A lone tryptophan, the only one in the archaeal ribonuclease VapC, sat in a loop at the site we will be looking at. Nearby lay a hydrophobic stretch of helix, with acidic residues around the edges. Facing it was a 93-residue minibinder. Every structure and binding outcome here came from a model, and none was measured.

The target sequence was: MKLVDASFLIDYAKGDDAAIAYLITHDDEEIGASTIVLSELYRGLMITQEMPQEEAMSKYEWVEPVSFTNTAAAEAAKIYAELRADGEMINKSDIYIAGTARSLGVPLVVGDDHFSSIDDLDIETYRG

The binder began as: MSEEEKKEIIEEAFEKGKKFVEELAKELKEVDPEAAEEYKKAVKEAKNLEELLNKVIELLEKYHEKPKPGMNMFLAEIIYLHNLGKKILRKAQ

Computed backbone of the complex, before any changes:
């Protein structure tokens, strides 16, 4: 399994070359996303496009939803402390997403280098 | 879940998947008529969901290498189908 961030799924939905190429070259991988990421995507579809909830959720039905568990919460707390100590704080939603990936021991596929300062996390980028 | 329920879920996904590819092939005809014909053939030849998914991913890999303008939105829809189909197969095990 690989976890993807919100930027990845937005770029996929727009037909972005890099996101599409990543999915084609990893066609045998299960693609998951934190429910935190999915909530951001559903909010965009439901508010900006006034899309009904059921339709918004169907746009990403192919993605495995990954819950923010108690173990992921503990990992997020550790990441917060590590980043604070290093002076490299990032926003809370990214910390929760990183905590989820690190708790599962799976790669996190990202569009930004915000995550590059997080230790013991396999960070992959789809953007060249 | 019973074996009958699993079989029904997979068969329903297969019928929906065939319709999905057929509709996409109609739109693809305006972008790449040769690709459209290959996807139509995949629908006709596939005997089950797993065969359909294998055929569409093979074509996806072929047409990703030299995409015509407008192809990426079509590739995104095929990725949707393929990954959703694989998800259904995994959960039915």

The binder's fourth helix ran across the target's Y12, I20 and L23 and past that tryptophan, W62, ending in salt bridges to the target's E30 and E64. Its third helix rested against the target's A21, I24 and D27. Each step made substitutions in the working design, the best binder up to that point.

We began with Y to R at position 80, in the fourth helix, and predicted binding was lower. The tyrosine had lain against the target's K59 and W62 and hydrogen-bonded to the backbone of S58. Arginine kept only the W62 contact, suggesting that a flexible, charged chain was a poor stand-in for the ring. Tyrosine stayed.

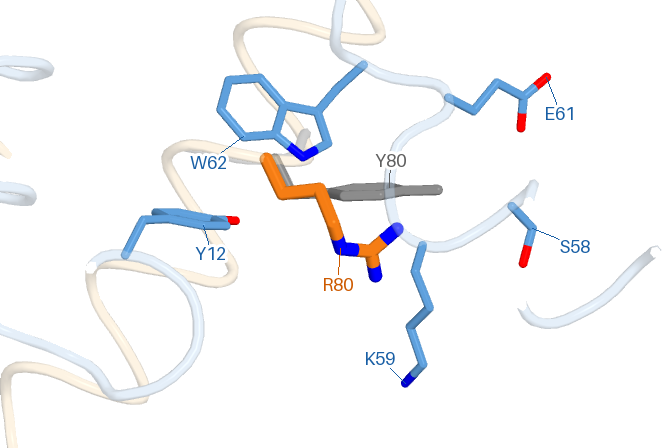
Y to R at position 80 near target S58, K59 and W62, with the old side chain gray, the new one orange and target residues blue. Throughout, dashed lines are the polar contacts of just the one model drawn; the description keeps to bonds found in a majority of the models.

With L to H at position 84, one turn along, the modelled affinity was far lower than the working design's. Leucine had touched the target's E61 and W62, whereas histidine reached only E61. Losing contact with the tryptophan may have been the cost, and the substitution was dropped.

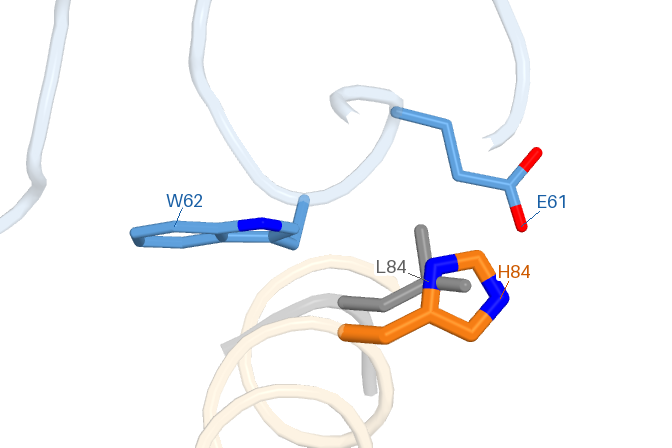
L to H at position 84, beside target E61 and W62.

The next step paired L to F at position 60, in the third helix, with R to V at position 90, in the fourth. On this prediction, binding became much weaker. Leucine had met the target's I24, and arginine had formed a salt bridge with its E30. The variant could not be placed reliably on the target, so neither substitution could be singled out, and neither was kept.

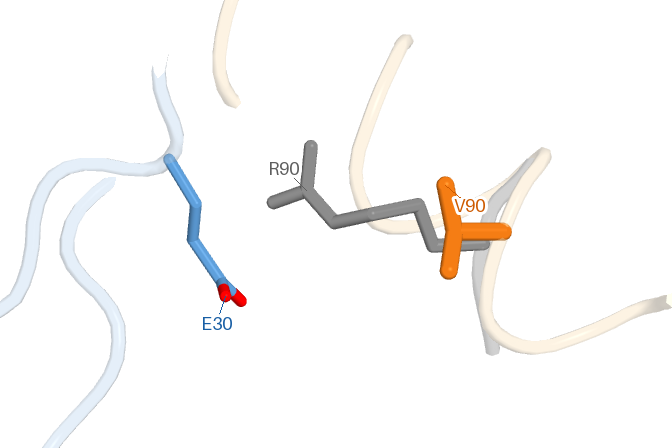
R to V at position 90 near target E30, with the variant overlaid on the earlier design's pose.

Then came E to K at position 61, in the third helix, and the computed interaction benefited. The binder's glutamate had sat close to the target's D27, one negative charge beside another. Lysine turned that likely repulsion into a salt bridge, and the binder's K86 gained a hydrogen bond to the target backbone at E29. This became the working design.

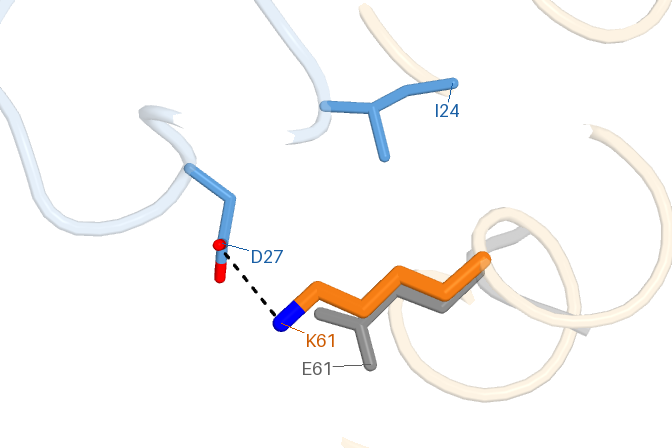
E to K at position 61, with target I24 and D27.

A variant with N to V at position 83 and R to K at position 90, both in the fourth helix, was predicted to be a weaker binder. Valine touched the target's W62 as asparagine had, but lysine only grazed its E30, and that salt bridge disappeared. So did the one from binder K91 to target E64. Lysine's shorter reach may have mattered, though the substitutions were not tested separately. Both were set aside.

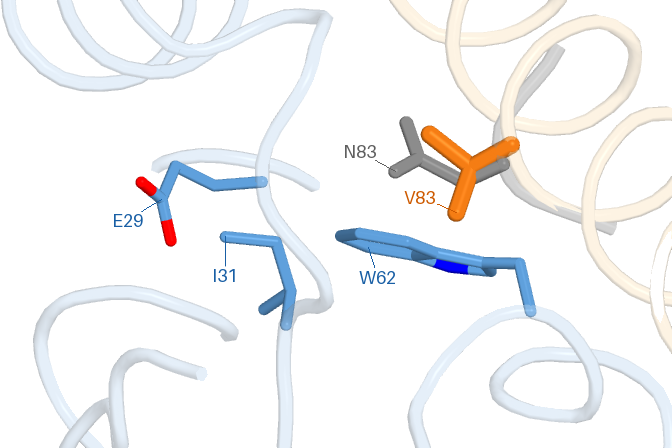
N to V at position 83, among target E29, I31 and W62.

For A to V at position 76 together with N to Y at position 83, on the same helix, predicted binding was higher. Valine kept alanine's packing and backbone hydrogen bond with the target's Y12 and also reached I20. Asparagine had touched just the target's W62, while tyrosine added L23 and I31 and hydrogen-bonded to the backbone of L23 and H26. Both side chains seemed to fill their spaces better, and they were carried forward together.

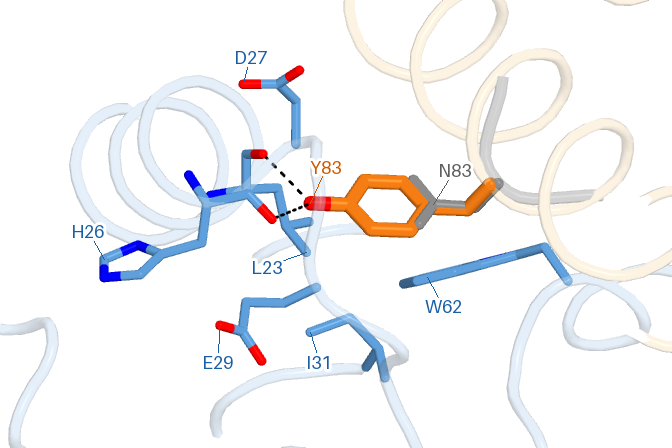
N to Y at position 83, with target L23, H26, I31 and W62.

After Y to I at position 83, the modelled affinity fell far below the working design's. Isoleucine still touched the target's L23 and W62, but it missed I31 and had no hydroxyl to offer the backbone. The binder's Y80 also lost its hold on the target's S58 and K59. Hydrophobicity alone was apparently not enough, so tyrosine remained.

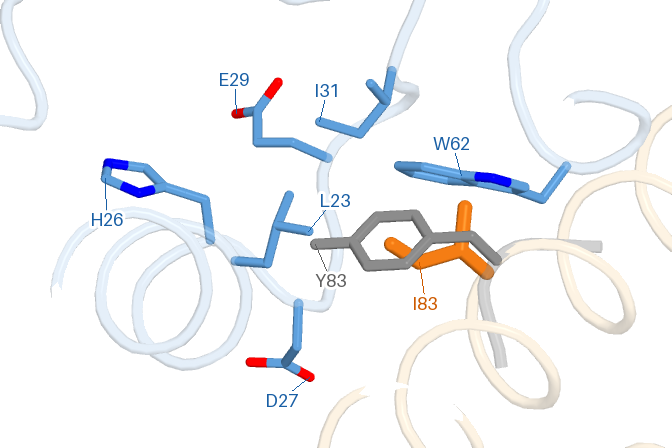
Y to I at position 83, with target L23, H26, I31 and W62.

I to F at position 79, midway along the fourth helix, was expected to make binding weaker. Isoleucine had nestled among the target's Y12, I20 and L23. Phenylalanine traded Y12 for I24, while the binder's N72 and V76 lost touch with the target's I20. The larger ring may have crowded its neighbours, and it was not kept.

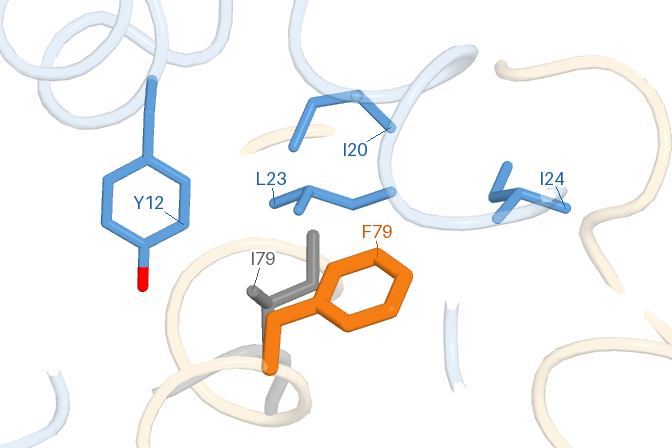
I to F at position 79, against target Y12, I20, L23 and I24.

With M to F at position 73, early in that helix, the computed interaction was essentially unaffected. Methionine had only brushed the target's A13, K14 and G15, and phenylalanine made no lasting contact. The position looked peripheral, and methionine stayed.

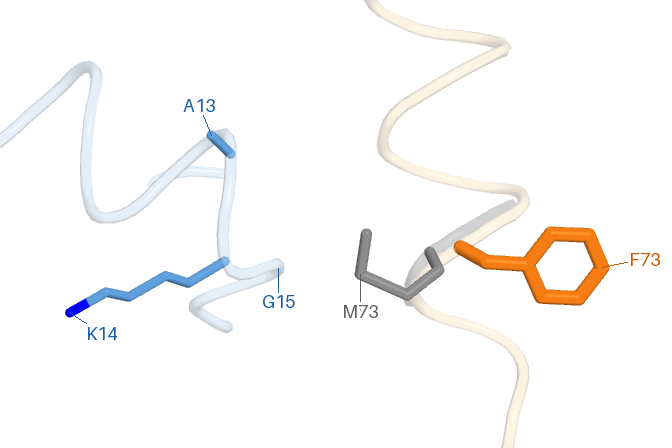
M to F at position 73, near target A13, K14 and G15.

Back on the third helix, I to Y at position 57 gave a roughly equivalent binder in the prediction. Isoleucine had rested on the target's D27, while tyrosine touched and hydrogen-bonded to both D27 and I24, the latter through its backbone. However, the binder's K61 lost its salt bridge to that aspartate, and its H82 lost a hydrogen bond there. Gains and losses perhaps cancelled, and the working design stood.

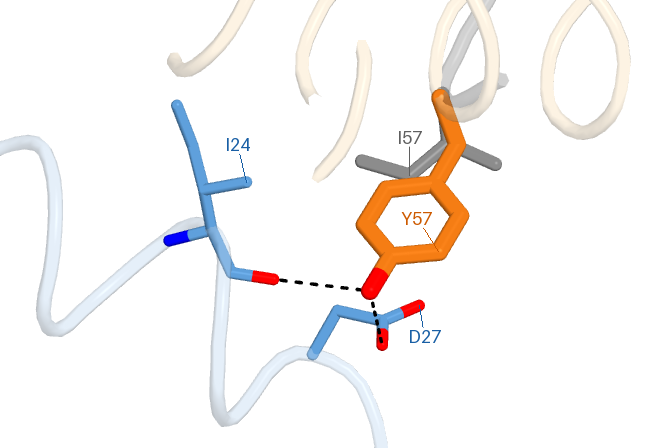
I to Y at position 57, beside target I24 and D27.

For K to M at position 87, late in the fourth helix, predicted binding held steady. Lysine had formed a salt bridge with the target's E64 and hydrogen bonds to the backbone of E61 and V63. Methionine instead lay along the target's W62, V63 and E64, so packing may have made up for the lost polar bonds. Lysine was retained.

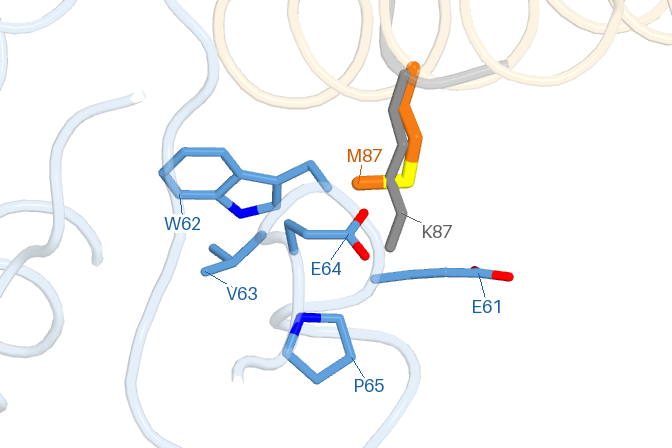
K to M at position 87, along target E61 through P65.

With I to L at position 78, also in the fourth helix, the modelled affinity was higher. Neither side chain made steady contact with the target, so direct contacts did not explain the result. The binder's neighbouring I79 did gain the target's I24, possibly through a small shift in the helix. Leucine joined the working design.

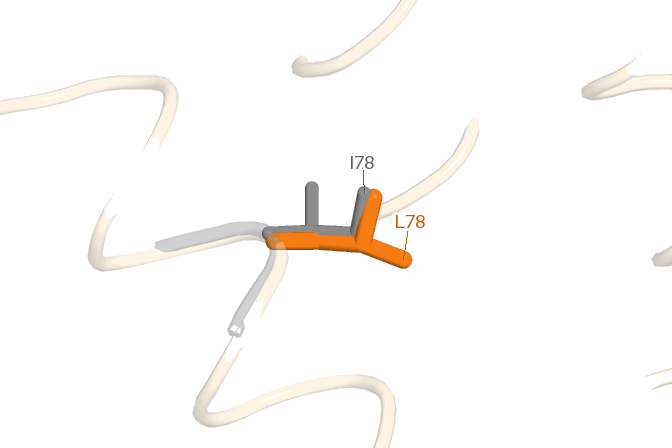
I to L at position 78, with no target residue near enough to be drawn.

Next door, I to V at position 79 was expected to leave binding about the same. The shorter valine gave up the target's I20 but kept Y12, L23 and I24. A smaller branched side chain seemed easier to accommodate here than phenylalanine had been. Isoleucine stayed.

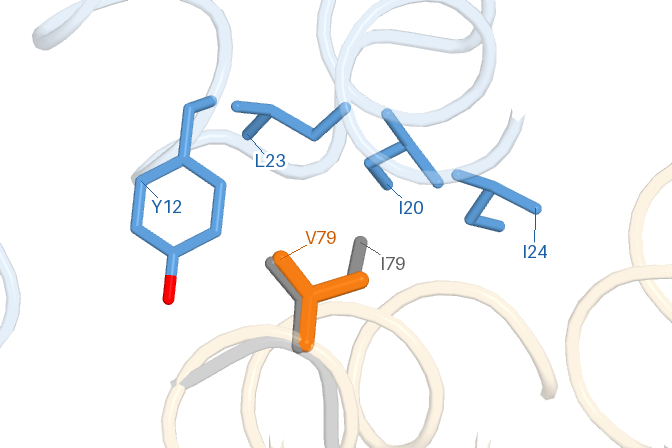
I to V at position 79, against target Y12, I20, L23 and I24.

Another step combined H to F at position 64, in the third helix, with L to H at position 84, and the computed interaction was little changed. Phenylalanine covered the target's A21 and I24, as its predecessor had. At position 84, histidine this time kept both the target's E61 and W62, which may explain why the earlier penalty did not recur. Either the phenylalanine or the substitutions adopted since could have made that difference. The pair was not taken up.

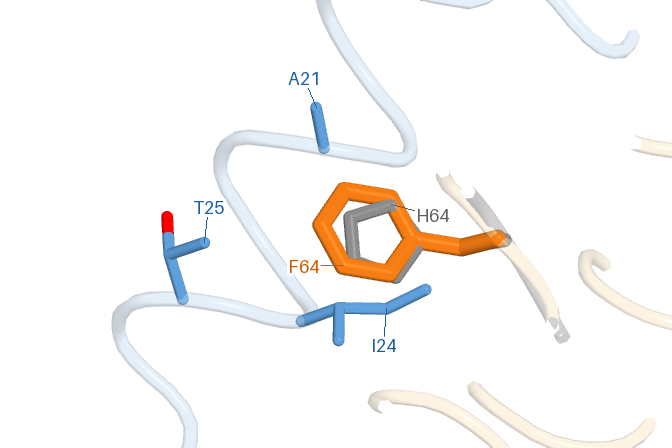
H to F at position 64, near target A21, I24 and T25.

The variant with L to Y at position 60 and Y to I at position 83 was predicted to be a far weaker binder. The new tyrosine added the target's I20 to leucine's contact with I24. Isoleucine again lacked the target's I31 and the backbone hydrogen bonds, and the binder's K61 lost its salt bridge. Isoleucine had been very costly alone, making it the likelier cause. Both were discarded.

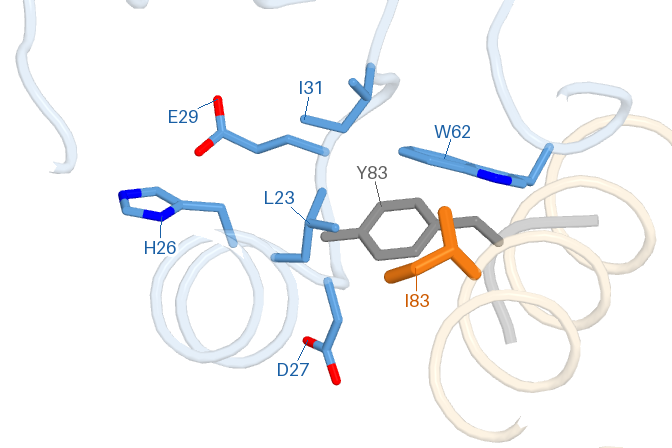
Y to I at position 83, with target L23, H26, D27, I31 and W62.

For L to M at position 84, predicted binding was steady. Methionine, another flexible hydrophobic residue, touched the target's E61 and W62 just as leucine had, and leucine was kept.

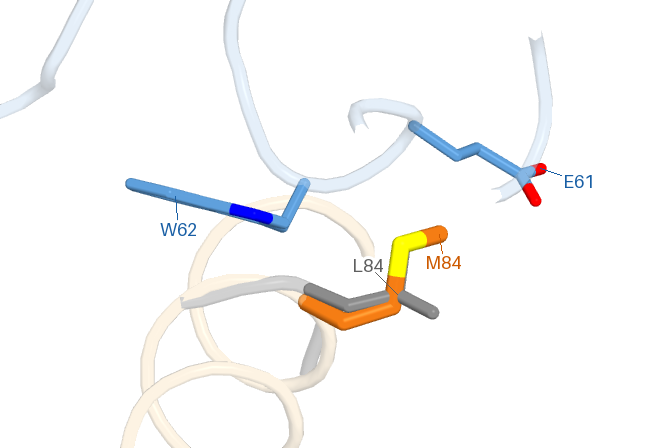
L to M at position 84, beside target E61 and W62.

The best design overall therefore carried E to K at position 61, A to V at position 76, I to L at position 78 and N to Y at position 83. Its predicted binding was far better than the starting design's, and its interface was modelled with confidence.

Its sequence was: MSEEEKKEIIEEAFEKGKKFVEELAKELKEVDPEAAEEYKKAVKEAKNLEELLNKVIELLKKYHEKPKPGMNMFLVELIYLHYLGKKILRKAQ

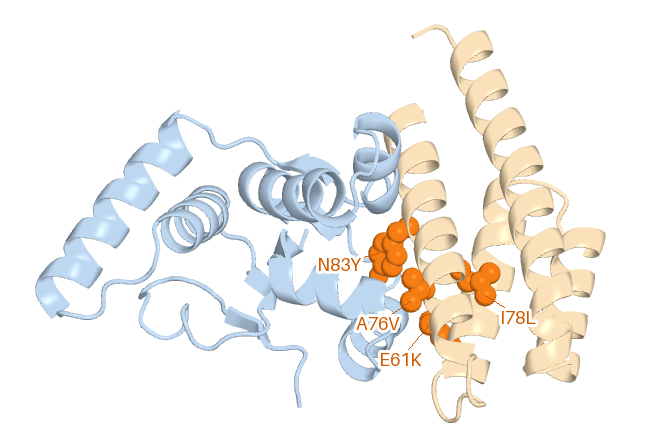
The whole final complex, with the target pale blue, the binder pale orange and side chains that differ from the start as orange spheres.

So what did this target want? The predictions favored a fourth helix with tyrosines at positions 80 and 83, each touching the target's W62 while hydrogen-bonding to target backbone. They favored keeping position 84 against that tryptophan, as leucine and methionine did and histidine did only sometimes. Over the target's hydrophobic helix they preferred modest branched side chains: isoleucine or valine at position 79, and valine at 76, though that was only tested alongside the change at 83. Leucine was preferred at 78, for unclear reasons.

At the acidic edge, the predictions favored lysine at binder position 61, and both variants that gave up arginine at 90 fared worse, though each carried a second substitution. Positions 57, 73 and 87 tolerated the changes tried. What the predictions argued against was a negative charge beside the target's D27, a bulky ring at binder position 79, and giving up either tyrosine beside the tryptophan.